Client: The target is tabersonine 16-O-methyltransferase from Phaseoleae, possibly just one domain of it: MTFWELAGCEPKFNNLFNDAMASDTQWVSSVVIEKCKGVFDLSESLVDVGGGTGTMAKAIAKSFPKLKCVVFDLPRVVGDLQGTDNIKFVGGDMFEEAFPLADCITLKWVLHNWNDEDCVKLLNKCKEAIPNHGGVIIIEV

The starting antibody Fv, numbered sequentially along each chain, is: VH: QVKLVQSGAEVKKPGASVKVSCKASGYTFKYYAIAWVRQAPGQGLEWIGEIKIKKGETNYAQKFQGRATMTADTSTSTVYMELSSLRSEDTAVYYCARLRTPGVGPDVWGQGTTVTVSS VL: DIQMTQSPSSLSASVGDRVTITCQASQDISDDLNWYQQKPGKAPKLLIYYASFLKSGVPSRFSGSGSGTDYTFTISSLQPEDIATYYCQQYYSRPYTFGGGTKVEIK

Predicted starting complex, target first:
Amino acid sequence: MTFWELAGCEPKFNNLFNDAMASDTQWVSSVVIEKCKGVFDLSESLVDVGGGTGTMAKAIAKSFPKLKCVVFDLPRVVGDLQGTDNIKFVGGDMFEEAFPLADCITLKWVLHNWNDEDCVKLLNKCKEAIPNHGGVIIIEV
Amino acid sequence: QVKLVQSGAEVKKPGASVKVSCKASGYTFKYYAIAWVRQAPGQGLEWIGEIKIKKGETNYAQKFQGRATMTADTSTSTVYMELSSLRSEDTAVYYCARLRTPGVGPDVWGQGTTVTVSS
Amino acid sequence: DIQMTQSPSSLSASVGDRVTITCQASQDISDDLNWYQQKPGKAPKLLIYYASFLKSGVPSRFSGSGSGTDYTFTISSLQPEDIATYYCQQYYSRPYTFGGGTKVEIK
Repeated sequence: MTFWELAGCEPKFNNLFNDAMASDTQWVSSVVIEKCKGVFDLSESLVDVGGGTGTMAKAIAKSFPKLKCVVFDLPRVVGDLQGTDNIKFVGGDMFEEAFPLADCITLKWVLHNWNDEDCVKLLNKCKEAIPNHGGVIIIEV
Repeated sequence: QVKLVQSGAEVKKPGASVKVSCKASGYTFKYYAIAWVRQAPGQGLEWIGEIKIKKGETNYAQKFQGRATMTADTSTSTVYMELSSLRSEDTAVYYCARLRTPGVGPDVWGQGTTVTVSS
Repeated sequence: DIQMTQSPSSLSASVGDRVTITCQASQDISDDLNWYQQKPGKAPKLLIYYASFLKSGVPSRFSGSGSGTDYTFTISSLQPEDIATYYCQQYYSRPYTFGGGTKVEIK
């Protein structure tokens, strides 16, 4: 049984894992905000693909209040979450559906879970969701 | 470049059927839906329905249920909308539009196809 | 079906004026609302999605706001090229209904 299958089968474990990832995400979010400030300043919208419960998107939206953010993750992850003036939660399957429109997209800890063929599919969806001069921000170990 | 190219204008008599095509290019066809919307002369926009490409699932507005039929040919990236039992009030410009689900609704539109129903 | 009541049905304003168009849904649509511009003889063009998200390449004089059932579209400084009919559309529940449209003219 993979780690992800265990998280799906045990609701208490899934909540604990999501809380742990949120703490790590806050640290990484501080770095992303500092290093990508120019991209966010030039963007009017952002989609955080695989953004979980929205920890990184909330940090970005707080630092860039004019930036409209979407958190895109599975319905079971985001289905009960309420947005704010500049954050919307959208449930969907990243492999089965197109990504929401955005000027830029963040992928934090997404691509390392997938083989090269699946990563190409996800990156092609990023290309289709952003304008020609939009950006994709990939955050990996 | 995302593009939806529709078939040409049609003139039909009452009681006939019309079949309008919408050829998509510049994006991954199977991840989207195609919606159909019409606009009678001097009037507003009216939703007909949509077809989700990957599963072939259709949804029609109640007004068109039983008269509208949408199909997709993934090998040619083309959607068809057939409207049967035409009446003069079906005279309109028929638009296809790419429907982004989940979320955004129609984001890219075809050029429109004029269908005229007259005796 | 969700009814979309758009007002006014038409308006006339001067270049540089602030223009406001409203759209009221018959039930809460959770910001699942688009604004379109349609010029004569042309297909509609998406300007705003999720009620307030400006589509890339759309001039910043266009904006959207509102929540629940009440939504507003604003042109902060009307330009001659903004002569068009504007439509709202909800995509919260099928069928994805449109407002009746607002024809904007320069006086």

Consultant: Every structure and outcome here is a computed prediction, with no laboratory measurement behind it.

Client: What does heavy-chain R100→K do? This CDR-H3 arginine hydrogen-bonds to the backbone of target F99 and lies against P100 and L101.

Consultant: Predicted affinity falls steeply, and the complex has no reliable pose. Lysine keeps the charge, so the position probably needs arginine's reach and its flat, hydrogen-bonding guanidinium group. The starting design remains the incumbent, the best so far.

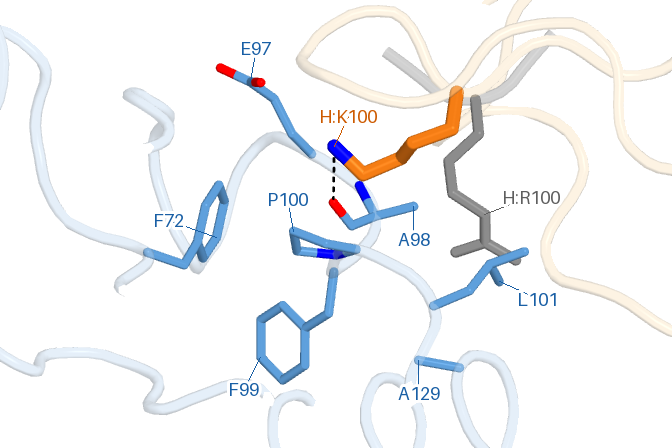
Heavy-chain R100→K near target F99, P100 and L101, with the old side chain gray, the new one orange and the target's residues blue. Here and below, any dashes link polar atoms that lie close in one sampled model; the text counts only contacts that most of the models share.

Client: What about heavy-chain Y27→H/Y31→G/Y32→R, in CDR-H1? Y27 grazes target E128, Y31 rests on K125, and Y32 contacts A98 and hydrogen-bonds to E128.

Consultant: There is a large fall in predicted affinity, with no trustworthy placement of the antibody. Removing the rings that meet the target's helix is a plausible cause, though the three mutations cannot be judged separately.

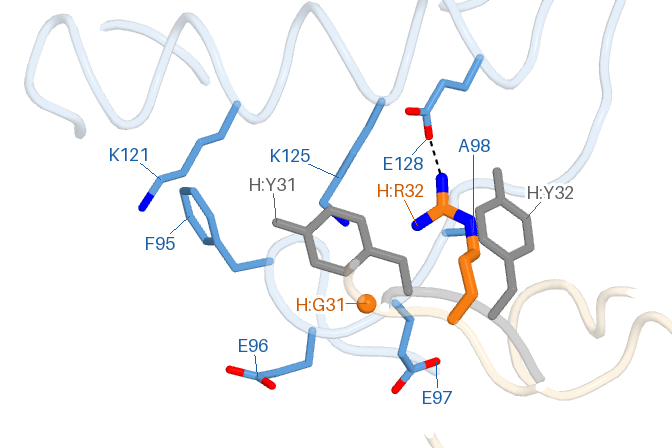
Heavy-chain Y31→G/Y32→R beside target A98, K125 and E128.

Client: And light-chain Y50→L? The tyrosine, in CDR-L2, sits against target V70 and K88.

Consultant: Predicted affinity rises, making this the incumbent. Leucine only brushes those two residues, but its neighbours adjust. Target K88 switches its salt bridge from light-chain D32 to D31 and gains contact with light-chain F53, while heavy-chain V104 reaches target P100. The smaller side chain may let the surrounding residues fit better.

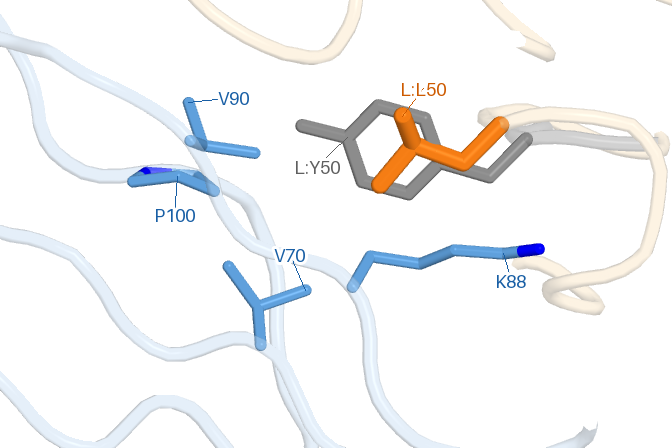
Light-chain Y50→L beside target V70 and K88.

Client: Suppose we add heavy-chain K54→R with light-chain S52→D/R94→T. K54, in CDR-H2, starts out salt-bridged to target E96. S52 skims target K68 and K88, and R94 has no consistent contact.

Consultant: The combination brings a rise in predicted affinity and becomes the incumbent, with Y50→L retained. D52 forms salt bridges to both target lysines, and light-chain L50 settles against K88. R54 only grazes target F95 and E96, and T94 makes no lasting contact. An acid between two lysines is the likeliest explanation, but no design isolates it.

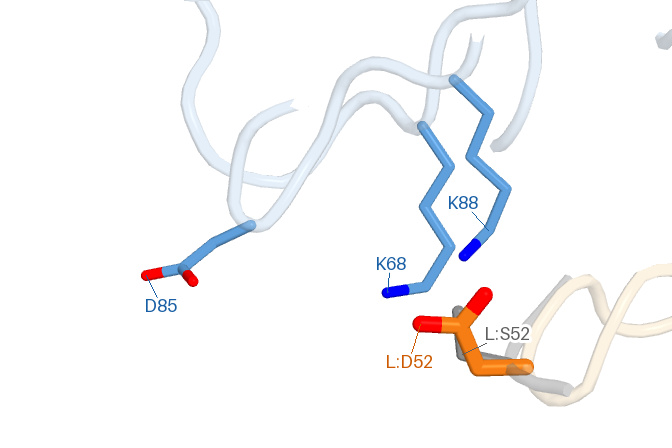
Light-chain S52→D with target K68, D85 and K88.

Client: How does heavy-chain P102→L fare? This CDR-H3 proline nestles against target F72, V90 and E97.

Consultant: Predicted affinity falls sharply. Leucine touches the same three residues, and heavy-chain T101 gains a hydrogen bond to E97, but heavy-chain V104 loses target P100. Proline's ring restricts the backbone, so it may hold the loop in a shape that suits its neighbours.

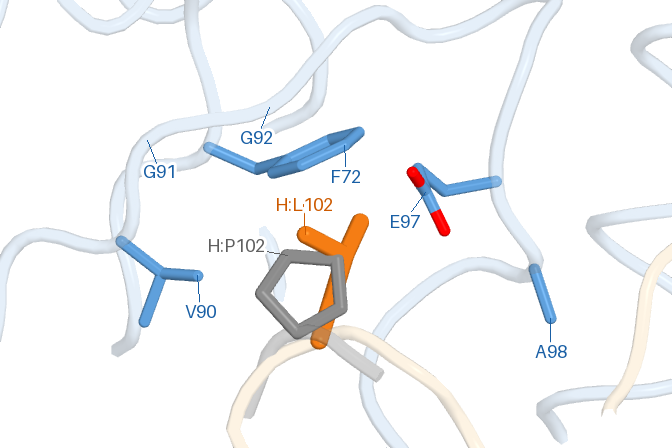
Heavy-chain P102→L among target F72, V90 and E97.

Client: And heavy-chain P102→H, replacing that same proline?

Consultant: Predicted affinity falls, though less than with leucine. Histidine contacts target V90 and G91 and hydrogen-bonds to E97 and the G91 backbone. Heavy-chain T101 also bonds to E97, and heavy-chain Y31 makes a backbone bond with target A98. However, the packing on F72 goes, as does heavy-chain V104's contact with target P100. The extra bonds seem to compensate only partly for proline's shape.

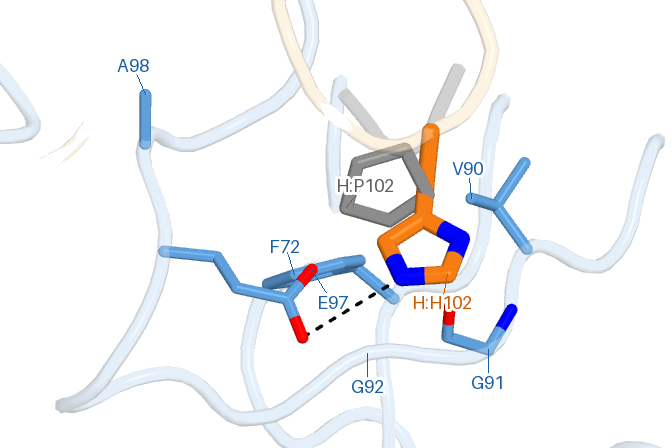
Heavy-chain P102→H among target F72, V90, G91 and E97.

Client: Take heavy-chain Y32→H/V104→N with light-chain S56→R. Y32 touches target A98 and bonds to E128, V104 covers target P100 and L101, and S56 meets P131.

Consultant: The result is a steep fall in predicted affinity. R56 keeps P131 and adds a salt bridge to target D103, while N104 bonds to the L101 backbone but leaves P100. H32 keeps A98 without the E128 bond, and heavy-chain R100 loses a bond it has in the incumbent to E128's backbone. Those losses may outweigh the new polar contacts, although no single mutation can be blamed.

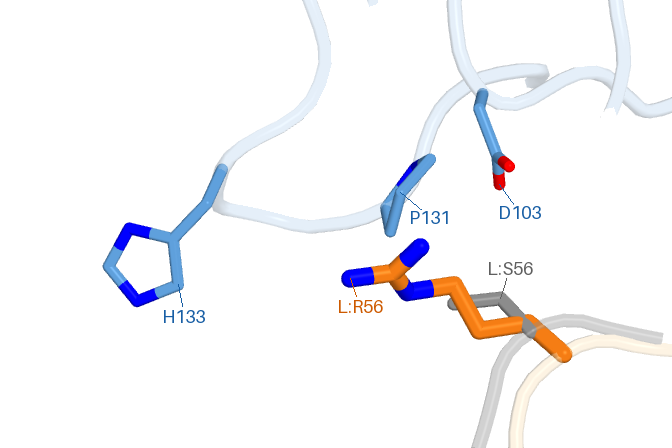
Light-chain S56→R near target D103, P131 and H133.

Client: What happens with heavy-chain G103→D? The glycine, in CDR-H3, makes only glancing contact with target V90.

Consultant: Predicted affinity falls a long way. Aspartate contacts target P100 and bonds to the L101 backbone, but heavy-chain V104 loses P100 and heavy-chain R100 loses its bond to the target E128 backbone. The loop may need glycine's flexibility, and a charge is probably costly in this largely nonpolar spot.

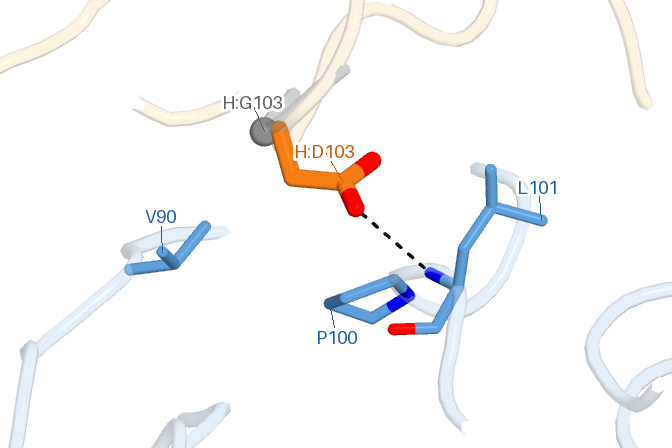
Heavy-chain G103→D beside target V90, P100 and L101.

Client: Consider heavy-chain R54→K with light-chain F53→L/S56→N. R54 brushes target F95 and E96, F53 lies across target S45, K68, C69, V70 and K88, and S56 meets P131.

Consultant: Predicted affinity falls heavily, and no dependable pose emerges. Earlier designs dock with lysine at heavy-chain 54, so I suspect the light-chain mutations more, especially the loss of F53's broad ring. That remains an inference.

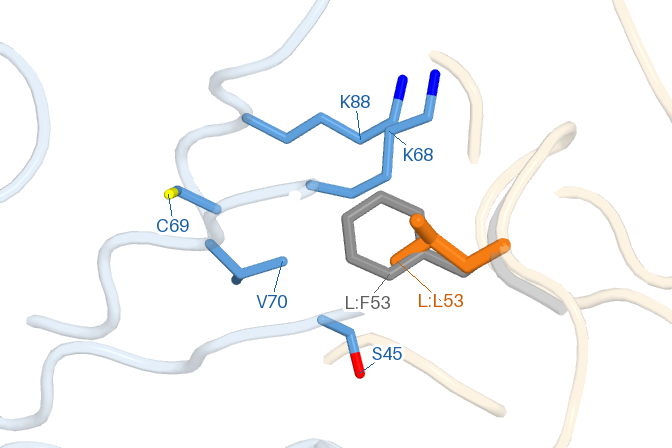
Light-chain F53→L against target S45, K68, C69, V70 and K88.

Client: What of heavy-chain Y27→M with light-chain F53→E/L54→F? Y27 lightly touches target E128 and L54 lightly touches target E44, while F53 covers the strand surface around V70.

Consultant: Here predicted affinity falls greatly, leaving the binding geometry unresolved. Glutamate might seem suited to target K68 and K88, but it cannot cover V70 and the lysines' hydrocarbon stems as a ring does. The other two mutations may also contribute.

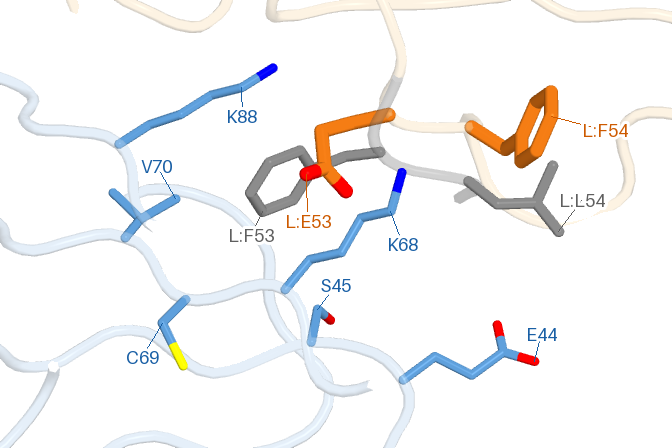
Light-chain F53→E/L54→F near target E44, K68, V70 and K88.

Client: How about heavy-chain R54→K/D107→N with light-chain K55→V? R54 skims target F95 and E96, and both D107 and K55 just reach target L101.

Consultant: A large fall in predicted affinity follows, with no convincing pose. Such faint contacts do not explain it. D107 and K55 might support the loops around them, but that is conjecture.

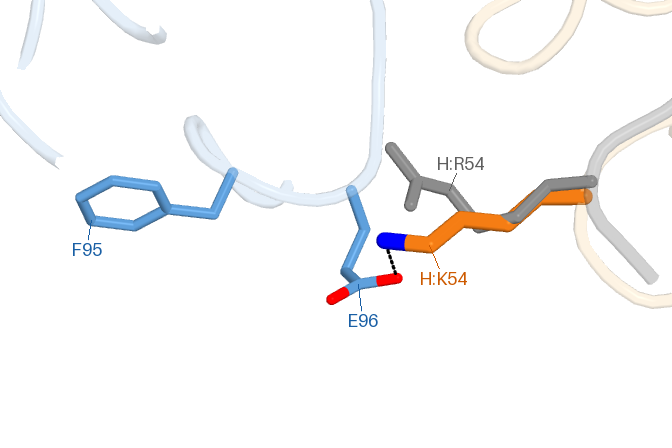
Heavy-chain R54→K near target F95 and E96.

Client: What does light-chain L50→I do? In the incumbent, the leucine leans on target K88.

Consultant: Predicted affinity falls. Isoleucine still meets K88, but light-chain D52 loses its salt bridge to that lysine. Branching closer to the backbone may shift the loop or the lysine, so shape appears to matter as well as size.

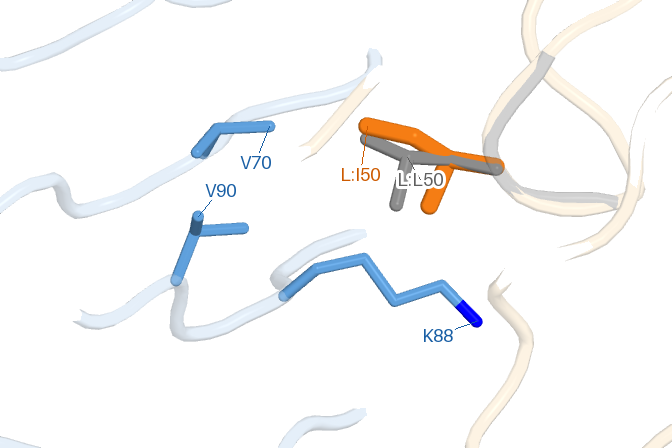
Light-chain L50→I beside target V70, K88 and V90.

Client: And light-chain Y49→L/L50→F/F53→L? Y49, a framework residue, rests on target L101 and bonds to its backbone. L50 meets target K88, and F53 covers the patch around V70.

Consultant: Predicted affinity falls drastically, and the pose is too uncertain to read. Leucine cannot make Y49's hydroxyl bond, position 53 loses its ring, and position 50 regains bulk like that of the less favored tyrosine. Any of these could contribute.

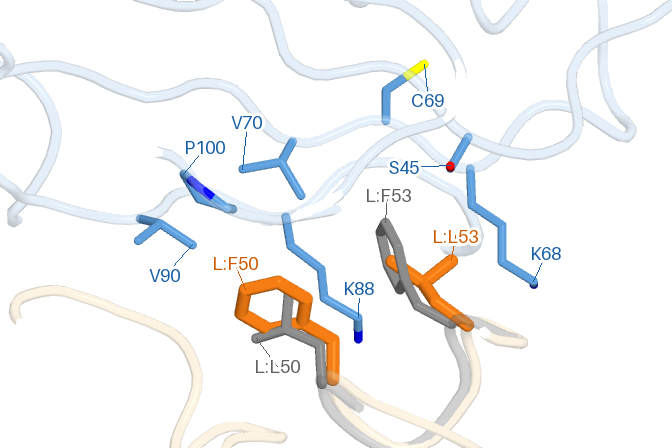
Light-chain L50→F/F53→L, laid onto the earlier design's pose, near target K68, V70, K88 and V90.

Client: What about light-chain F53→G alone, at the position touching target S45, K68, C69, V70 and K88?

Consultant: It produces a severe fall in predicted affinity, with no credible docking. This isolates position 53 and suggests that its ring anchors the light chain, although glycine could also loosen the loop. That fits the combinations carrying leucine or glutamate here.

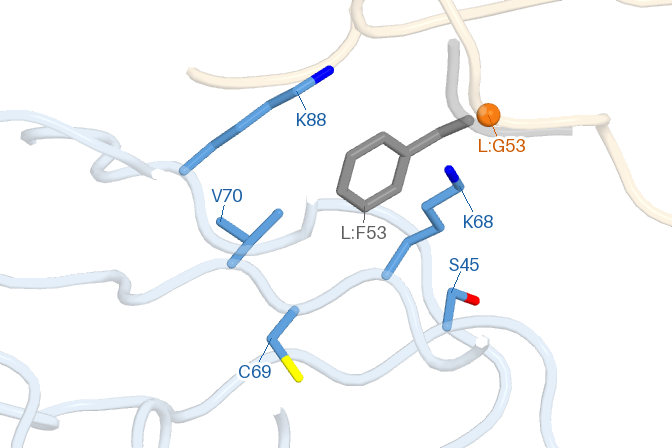
Light-chain F53→G with target S45, K68, C69, V70 and K88.

Client: Take heavy-chain R54→L/D107→K with light-chain S56→G. R54 grazes target F95 and E96, D107 grazes L101, and S56 touches P131.

Consultant: Predicted affinity falls far below the incumbent's, and no pose is well supported. The old contacts are too modest to explain much. Both designs that replace D107 fare badly, hinting at a role in shaping CDR-H3, but both also change other residues.

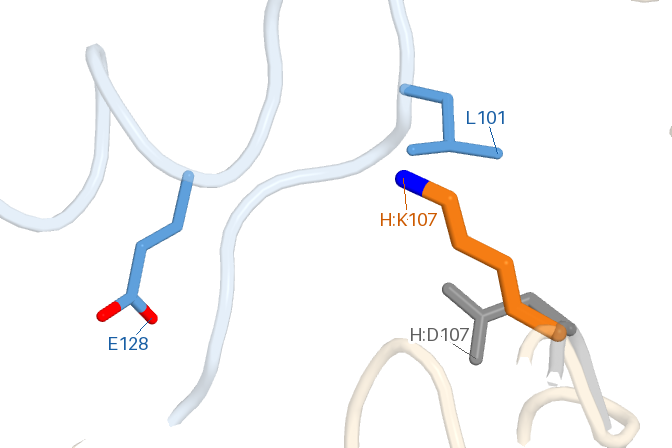
Heavy-chain D107→K, laid onto the earlier design's pose, near target L101 and E128.

Client: And heavy-chain V104→I? The valine sits on target P100 and L101.

Consultant: Predicted affinity falls. Isoleucine touches the same pair, so the contacts offer no explanation. Its extra carbon may crowd a space that valine already fills.

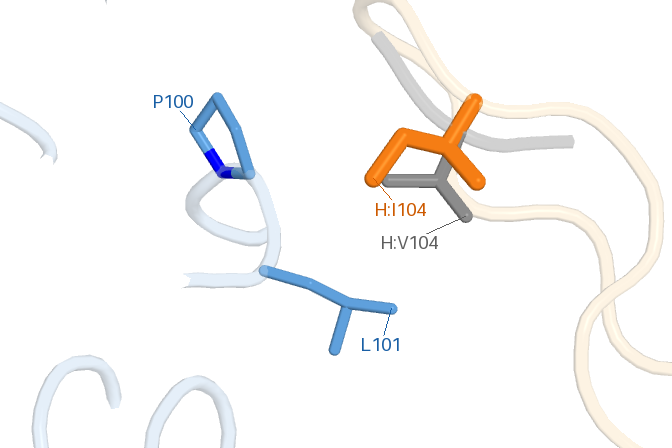
Heavy-chain V104→I against target P100 and L101.

Client: Which design comes out best overall?

Consultant: The one carrying heavy-chain K54→R and light-chain Y50→L/S52→D/R94→T. Its predicted affinity is far above the starting design's, though confidence in the modelled interface is only moderate. Its sequence is: VH: QVKLVQSGAEVKKPGASVKVSCKASGYTFKYYAIAWVRQAPGQGLEWIGEIKIRKGETNYAQKFQGRATMTADTSTSTVYMELSSLRSEDTAVYYCARLRTPGVGPDVWGQGTTVTVSS VL: DIQMTQSPSSLSASVGDRVTITCQASQDISDDLNWYQQKPGKAPKLLIYLADFLKSGVPSRFSGSGSGTDYTFTISSLQPEDIATYYCQQYYSTPYTFGGGTKVEIK

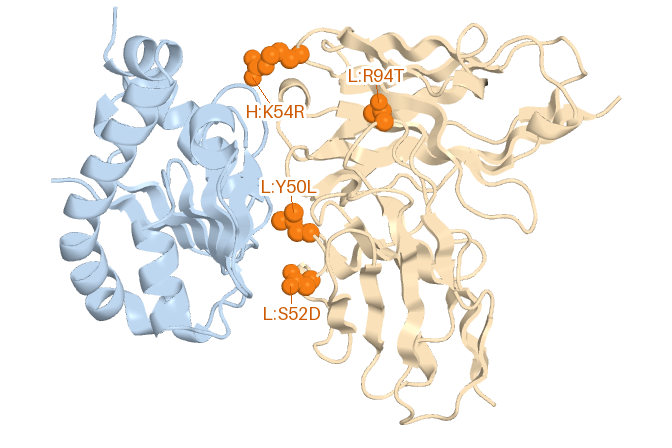
The whole final complex, with the target pale blue, the binder pale orange and the side chains that differ from the start shown as orange spheres.

Client: So what does this target want from a binder?

Consultant: On the target's strands around K68, V70 and K88, the predictions favor nonpolar cover flanked by acids. The light chain supplies this with phenylalanine at 53, leucine at 50, and aspartates at 31 and 52 that pair with the lysines.

Around target F99 to L101, they favor backbone hydrogen bonds and close packing, from heavy-chain R100 and V104 and light-chain Y49. Heavy-chain P102 fits against target F72, V90 and E97, with glycine preferred beside it at 103. Heavy-chain T28, Y31 and Y32 meet the target's helix at K125 and E128, and light-chain S56 meets P131, though their individual importance is untested.

The predictions disfavor removing the light-chain F53 ring, enlarging heavy-chain 102 to 104, and even conservative swaps such as heavy-chain R100→K or light-chain L50→I. Added hydrogen bonds or salt bridges do not rescue the modelled affinity in designs that lose heavy-chain V104's packing on target P100.